A binder for this DUF2188 domain-containing protein faces a mixed surface, where a helix and neighboring strands place greasy side chains among hydroxyl groups, charges and exposed backbone. The problem is to cover the nonpolar parts without stranding polar groups that water would otherwise satisfy. All structures and binding outcomes here come from computation, not measurement.

The target sequence: MKKKLDDVWTVVYKDHDEEPMAFSYYSKTDAEIAKQTIEKSNGTQLVNEKEEVVGHIHLDWVYLIQGRLIKTD

The starting nanobody, which is the first working design: QVQLVESGGGLVQAGGSLRLSCAASGNSFYRYIMGWYRQTPGSQRELVATIEFRLGGEAGNTNYVDSVKGRFTISGDNAKNTVYLQMSSLKPEDTAVYYCNLKIYLPGTTLAFDYWGQGTQVTVSS

Backbone model:
Amino acid sequence: MKKKLDDVWTVVYKDHDEEPMAFSYYSKTDAEIAKQTIEKSNGTQLVNEKEEVVGHIHLDWVYLIQGRLIKTD
Amino acid sequence: QVQLVESGGGLVQAGGSLRLSCAASGNSFYRYIMGWYRQTPGSQRELVATIEFRLGGEAGNTNYVDSVKGRFTISGDNAKNTVYLQMSSLKPEDTAVYYCNLKIYLPGTTLAFDYWGQGTQVTVSS
Repeated sequence: MKKKLDDVWTVVYKDHDEEPMAFSYYSKTDAEIAKQTIEKSNGTQLVNEKEEVVGHIHLDWVYLIQGRLIKTD
Repeated sequence: QVQLVESGGGLVQAGGSLRLSCAASGNSFYRYIMGWYRQTPGSQRELVATIEFRLGGEAGNTNYVDSVKGRFTISGDNAKNTVYLQMSSLKPEDTAVYYCNLKIYLPGTTLAFDYWGQGTQVTVSS
């Protein structure tokens, strides 16, 4: 394969009653900080932009994985 | 878990100064905002001042309620996970319980984990 692949670092987490979420960074350090943020905030209430309580995370798991971004036409 | 510990409150005469401190436990956070709110009995908590921190801990925008502009200054010390509120030219109407607040954004959203301190009393006498 002649296309270059961009390496990314993906944080994937499962909030108990929600579908898993994933987000990717080009920086491993940024991804590590994001993962730690989710881990440390498990069970803490979430607020929206109006400071209204909307729930909390009940974390089943969180992982940091290396991935590759494949660009297509 | 993240815990917030406020300090620096007390009794001061009008025209005086106080410096509030709030220390957050834990390591680096993803993008977050720290700030101070105040509350008197029978009223809702009111925003006083906020300071935004970017990923990596660089301080960014500050915001103040109009009634404290020019008198209060919010600042942060990222090495100590600490925010300060320098309060000058204090007035009796500044008397309240001051609460430290930390909002840490859930990545990929506009939602934030919301942490509060236990509060510190500031009393400004005439």

Numbering is sequential along each chain, with no antibody scheme applied. Substitutions are always in the binder, whose CDR3 loop supplies most of the starting contacts.

What happens on changing tyrosine 30 to arginine, lysine 103 to valine, phenylalanine 113 to tryptophan and tyrosine 115 to phenylalanine? This step is expected to reduce affinity greatly, and no reliable complex emerges. Valine cannot keep Lys103's salt bridge to target Glu51, and phenylalanine lacks the hydroxyl that Tyr115 offers target Ser41 and Thr44. No single substitution can be blamed.

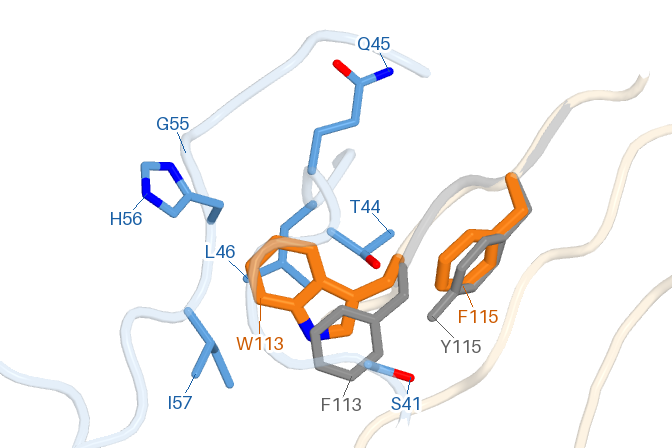
Phenylalanine 113 to tryptophan and tyrosine 115 to phenylalanine, laid onto the earlier pose, with old side chains gray, new ones orange and target residues, including Ser41, Thr44 and Leu46, blue. These views use one predicted model apiece and draw its polar contacts as dashes; only those that persist from model to model count as bonds in the text.

How does the design fare with leucine 106 to lysine, threonine 110 to glutamine, phenylalanine 113 to asparagine and tyrosine 115 to serine? The set is predicted to be very harmful, leaving the binder's placement uncertain. Leu106 and Phe113 both rest on the target's Leu46 and Ile57, and polar replacements probably cover that greasy patch poorly.

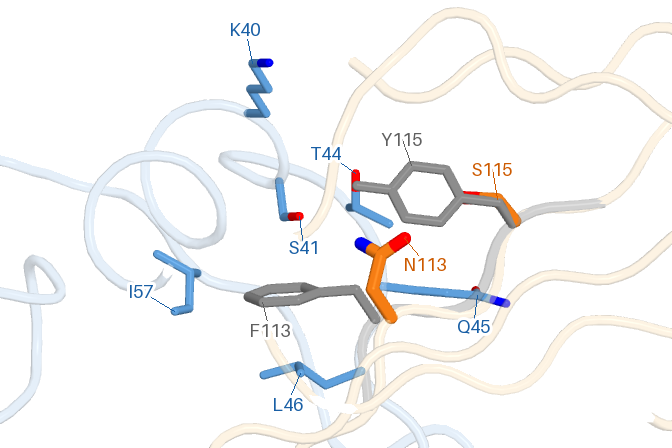
Phenylalanine 113 to asparagine and tyrosine 115 to serine on the earlier pose, near target Ser41, Thr44 and Leu46.

What about phenylalanine 29 to tyrosine, lysine 103 to histidine, leucine 106 to tyrosine and proline 107 to tyrosine? Affinity is expected to fall sharply, with no dependable pose. In CDR3, Pro107 fits against target Phe23 and Ile38, and bulky rings at both 106 and 107 may crowd that area.

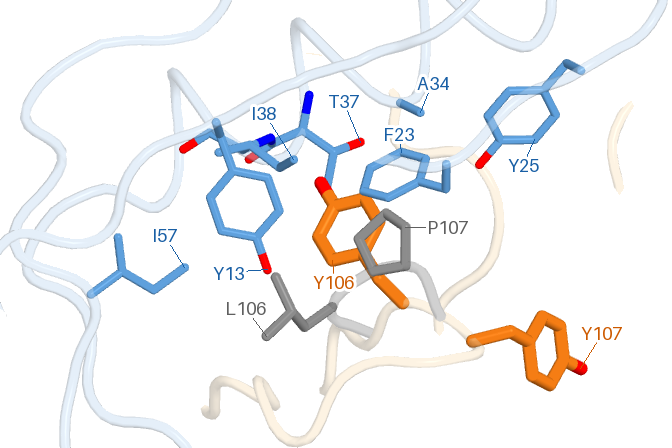
Proline 107 and leucine 106, each to tyrosine, on the earlier pose near target Phe23, Ile38 and Ile57.

Suppose the step is tyrosine 30 to arginine, threonine 110 to isoleucine and alanine 112 to isoleucine: what follows? The prediction is severe harm, and the docking is unresolved. In CDR1, Tyr30 lies against target Tyr25, Ala34 and Thr37, which may suit a ring better than a flexible cation. Isoleucine also cannot reproduce Thr110's hydrogen bond to target Glu49.

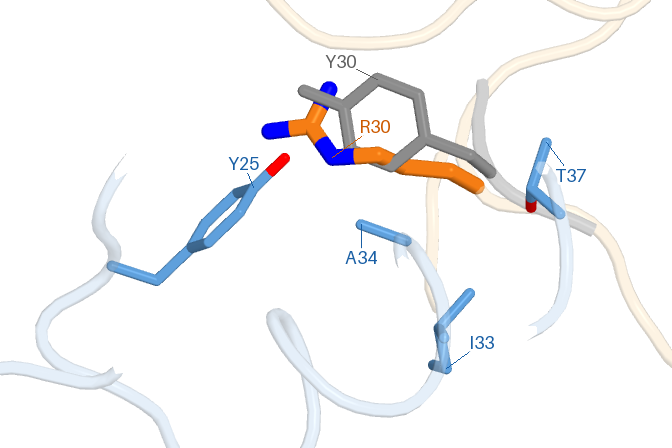
Tyrosine 30 to arginine on the earlier pose, beside target Tyr25, Ala34 and Thr37.

What comes of threonine 110 to methionine, leucine 111 to isoleucine and tyrosine 115 to glycine? Together they are expected to reduce affinity drastically, and no trustworthy arrangement is found. The hydroxyls at 110 and 115 disappear, while isoleucine's branch near the backbone may alter the fit Leu111 has against target Asn48 and Val54.

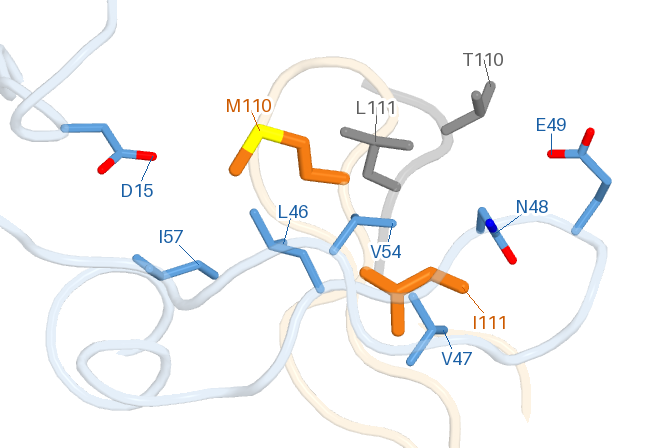
Leucine 111 to isoleucine and threonine 110 to methionine, with target Asn48, Glu49 and Val54.

How do leucine 106 to lysine, proline 107 to glycine and leucine 111 to alanine play out? They are predicted to be highly harmful, with no convincing complex. Each takes away nonpolar character where CDR3 meets the target, and glycine probably loosens a loop that proline restrains.

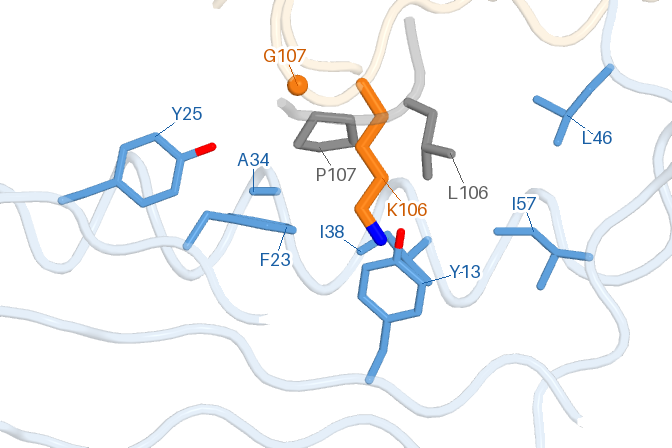
Leucine 106 to lysine and proline 107 to glycine on the earlier pose, near target Phe23, Ile38 and Leu46.

What is the effect of tyrosine 105 to tryptophan, leucine 106 to asparagine and phenylalanine 113 to valine? A large reduction in affinity is expected, and the pose is again uncertain. Tyr105 only grazes target Thr37, so the likelier cause is poorer coverage of target Leu46 and Ile57 by polar asparagine and short valine.

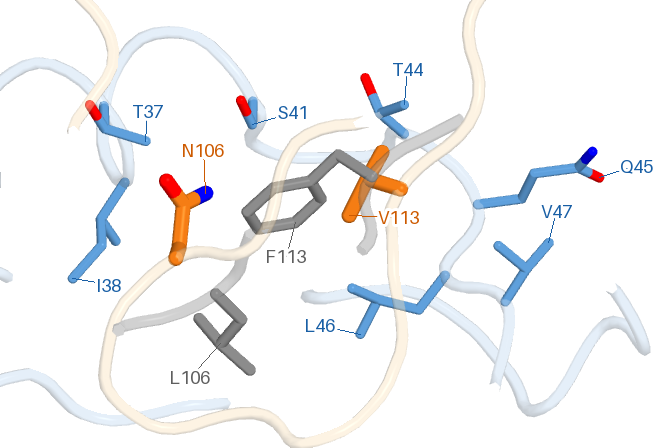
Phenylalanine 113 to valine and leucine 106 to asparagine on the earlier pose, near target Ser41, Thr44 and Leu46.

Where do tyrosine 30 to serine, leucine 106 to lysine, proline 107 to valine and alanine 112 to threonine lead? This combination is predicted to do great harm and yields no credible docking. Serine is too small to replace Tyr30's ring against the target helix, and lysine puts a charge where Leu106 meets hydrocarbon. Either could contribute.

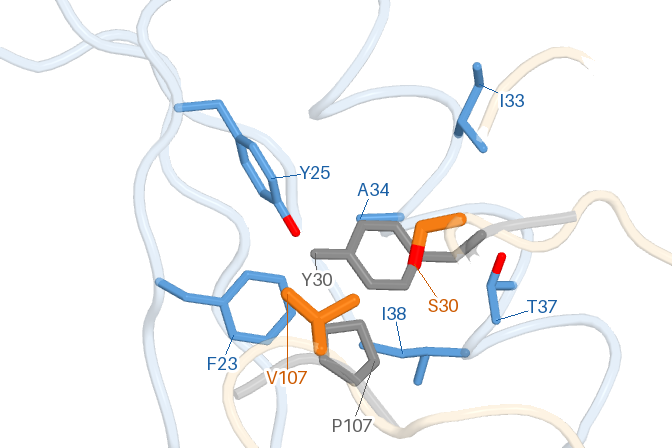
Tyrosine 30 to serine and proline 107 to valine on the earlier pose, with target Phe23, Tyr25 and Thr37.

And tyrosine 30 to tryptophan, leucine 106 to phenylalanine and tyrosine 115 to phenylalanine? These are expected to reduce affinity steeply, leaving no reliable structure. All preserve hydrophobic character, so shape at 30 and 106 may matter too, although the lost Tyr115 hydroxyl is another possible cause.

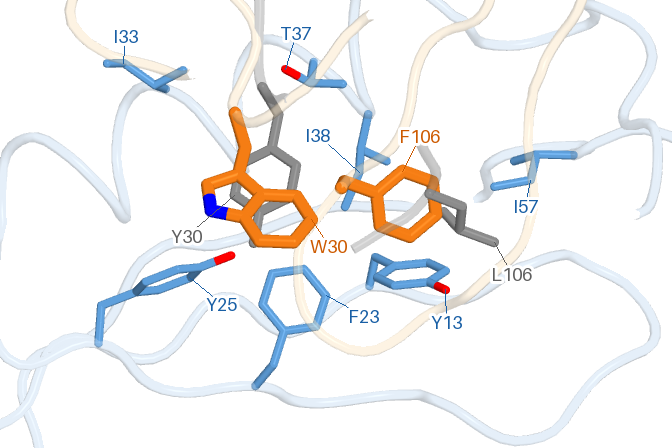
Leucine 106 to phenylalanine and tyrosine 30 to tryptophan on the earlier pose, near target Tyr25, Thr37 and Ile57.

What results from asparagine 27 to glutamate, alanine 112 to threonine, phenylalanine 113 to tyrosine and tyrosine 115 to aspartate? The step is predicted to be harmless, with no real gain, so it is not kept. Tyr113 leaves target Leu46 and Ile57 for the helix, hydrogen-bonding to target Thr37's backbone. Glu27 meets target Gln36, and Thr112 retains the backbone bond to target Val47. The new contacts may offset the loss of Tyr115's hydrogen bonds and Lys103's salt bridge, neither of which appears indispensable.

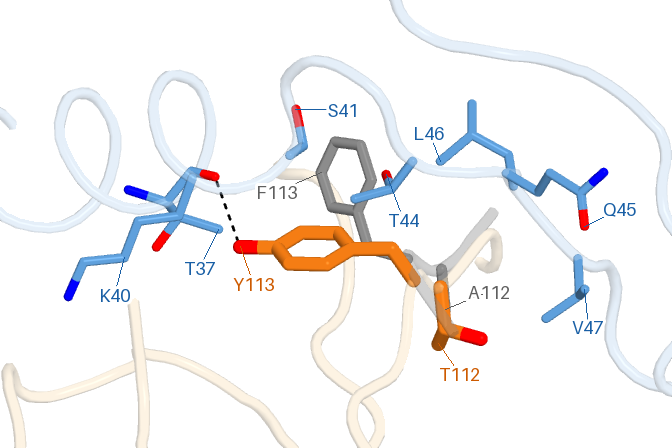
Phenylalanine 113 to tyrosine and alanine 112 to threonine, with target Thr37, Ser41 and Val47.

How about phenylalanine 29 to tyrosine, leucine 55 to arginine, phenylalanine 113 to threonine and tyrosine 115 to leucine? Affinity is expected to decline. Arg55 in CDR2 forms a salt bridge with target Asp30, and Tyr29 reaches target Lys40. However, Thr113 no longer covers target Leu46 and Ile57, and Leu115 finds no lasting partner. These losses apparently outweigh the new charge pair.

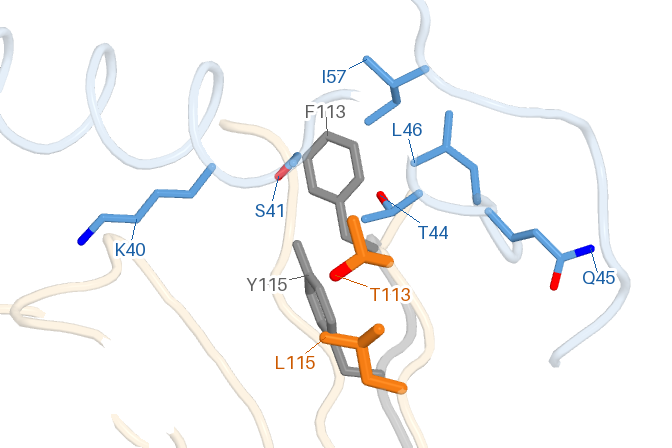
Phenylalanine 113 to threonine and tyrosine 115 to leucine, near target Ser41, Thr44 and Leu46.

What follows from isoleucine 33 to threonine, glutamate 52 to aspartate, leucine 111 to tyrosine and aspartate 114 to glutamine? This step is expected to enhance affinity and becomes the working design. Tyr111 keeps leucine's contacts with target Asn48 and Val54, perhaps covering them more broadly. Gln114 gives up the backbone bond to target Gln45 but removes a negative charge near target Glu51. Phe29 now leans on target Lys40, and Phe113 on both Thr37 and Lys40. Binder positions 33 and 52 have no steady target contact, and the credit cannot be divided.

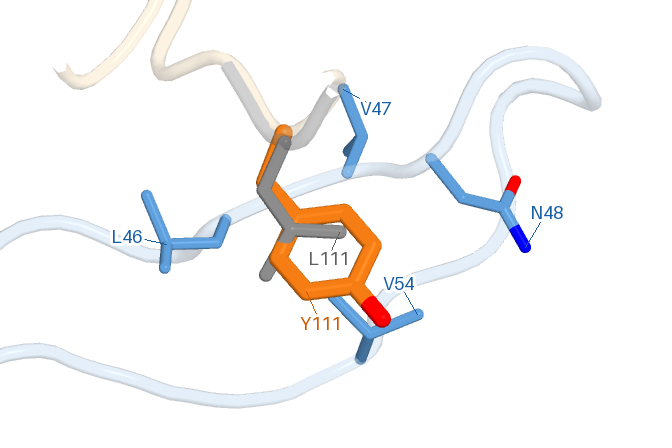
Leucine 111 to tyrosine, with target Leu46, Asn48 and Val54.

On that design, what do glycine 57 to lysine, threonine 109 to serine and threonine 110 to glutamate do? They are predicted to be helpful and join the working design. The contacts do not explain why: binder positions 57 and 109 stay clear of the target, and position 110, which brushes target Val47 and Glu49 as threonine, brushes only Val47 as glutamate.

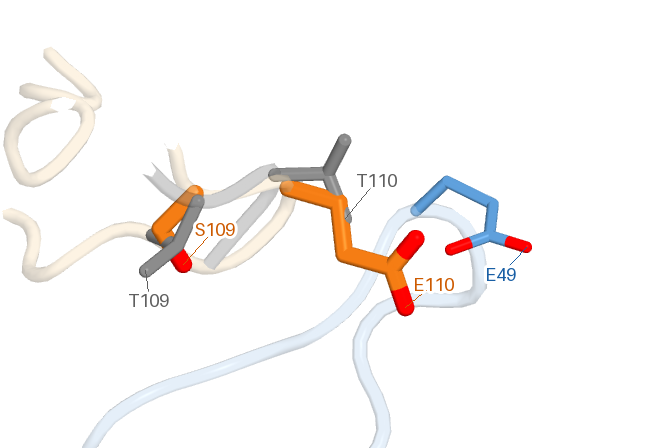
Threonine 110 to glutamate and threonine 109 to serine, with target Glu49.

What happens with phenylalanine 29 to leucine, tyrosine 105 to histidine and leucine 106 to tyrosine? A major drop in affinity is expected. Tyr106 abandons target Leu46 and Ile57 for Phe23 and Ile38, which Pro107 loses, suggesting that the larger ring displaces its neighbor. Leu29 misses target Lys40, and His105 makes no steady contact.

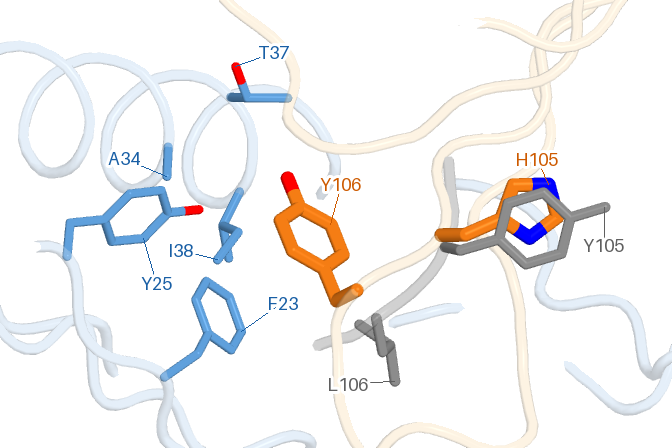
Leucine 106 to tyrosine and tyrosine 105 to histidine near target Phe23 and Ile38, with the old binder laid onto the new pose.

How do serine 28 to glycine, tyrosine 30 to histidine, phenylalanine 113 to histidine and glutamine 114 to methionine fare? The result is predicted to be strongly harmful. Tyr30, which in the working design contacts target Asp30 and Ile33, gives way to a histidine bonded to target Tyr25 and Thr37. His113 hydrogen-bonds to target Thr44 and Gln45 but leaves Thr37 and Lys40, while Met114 settles on target Val47 and Glu51. The added contacts do not account for the decline, though burying polar histidines may be costly.

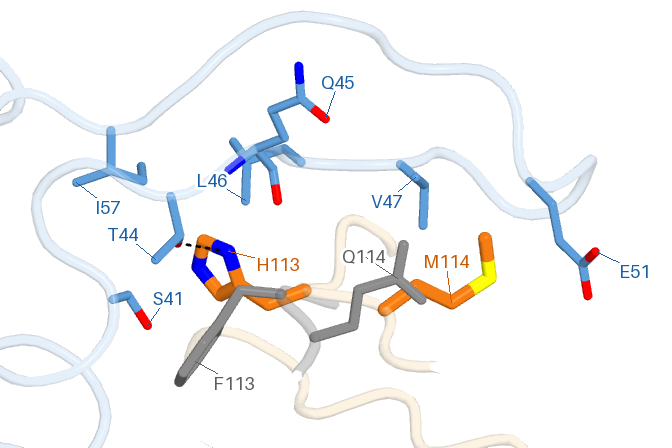
Phenylalanine 113 to histidine and glutamine 114 to methionine, with target Thr44, Gln45 and Val47.

What about serine 28 to threonine, proline 107 to alanine and alanine 112 to valine? They are expected to reduce affinity substantially, and the binder shifts. Ala107 makes a backbone hydrogen bond to target Tyr25 in place of proline's packing against Phe23, Ala34 and Ile38. Val112 keeps its backbone bond, but Lys103 and framework Tyr37 both lose target Glu51. Proline's ring may help hold the loop in position.

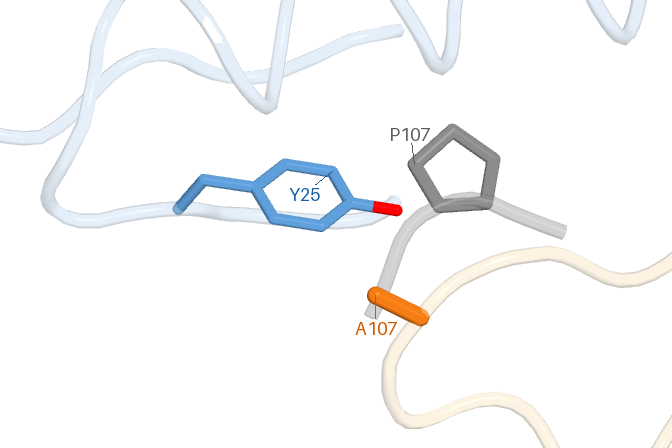
Proline 107 to alanine beside target Tyr25, with the old binder laid onto the new pose.

What comes of serine 28 to asparagine, alanine 112 to leucine and tyrosine 115 to histidine? Considerable harm is predicted. Leu112 adds side-chain contact with target Val47, and His115 reaches target Ser41 and Thr44. Yet Leu106 loses target Leu46 and Pro107 loses target Phe23, so the local gains may come at the expense of the loop's overall fit.

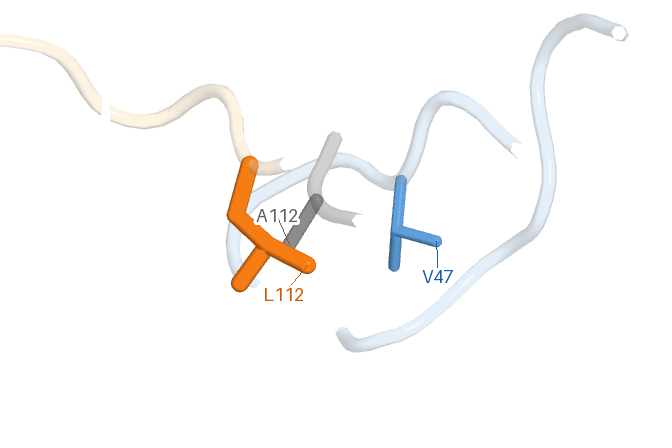
Alanine 112 to leucine, beside target Val47.

What is the effect of phenylalanine 29 to leucine, proline 107 to isoleucine, alanine 112 to threonine and glutamine 114 to proline? The step is expected to reduce affinity. Leu29 and Thr112 keep their predecessors' contacts, and Pro114 only skims the target strand. Ile107 still meets target Phe23 and Ala34 but trades Ile38 for Thr37, suggesting that nonpolar bulk does not fully replace proline's shape.

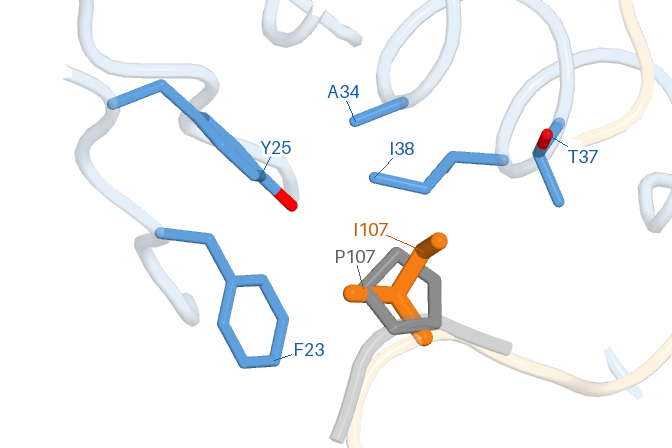
Proline 107 to isoleucine, with target Phe23, Ala34, Thr37 and Ile38.

The best design overall carries isoleucine 33 to threonine, glutamate 52 to aspartate, glycine 57 to lysine, threonine 109 to serine, threonine 110 to glutamate, leucine 111 to tyrosine and aspartate 114 to glutamine. It is expected to bind much more strongly than the starting nanobody, though confidence in its modelled interface is only moderate.

Its sequence: QVQLVESGGGLVQAGGSLRLSCAASGNSFYRYTMGWYRQTPGSQRELVATIDFRLGKEAGNTNYVDSVKGRFTISGDNAKNTVYLQMSSLKPEDTAVYYCNLKIYLPGSEYAFQYWGQGTQVTVSS

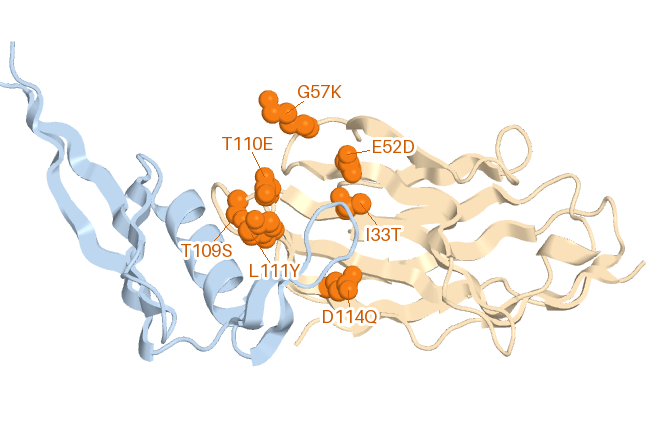
The whole final complex, with the target pale blue, the binder pale orange and side chains that differ from the start as orange spheres.

Although no substitution is tested alone, the predictions favor a closely fitted, largely nonpolar CDR3. They favor leucine at 106 against target Leu46 and Ile57, proline at 107 against target Phe23, Ala34 and Ile38, and tyrosine at 111 over target Leu46, Asn48 and Val54. Position 113 suits phenylalanine, or possibly tyrosine, along target Thr37, Lys40, Ser41 and Thr44. Position 112 pairs with target Val47 through its backbone, and alanine suffices.

Around this core, the favored design sets Asn27, Phe29 and Tyr30 against the target helix, and Tyr37 and Lys103 against target Glu51. The predictions discourage polar or aromatic replacements at 106, giving up proline at 107 or tyrosine at 30, small side chains or histidine at 113, and trading established packing for an extra hydrogen bond or salt bridge.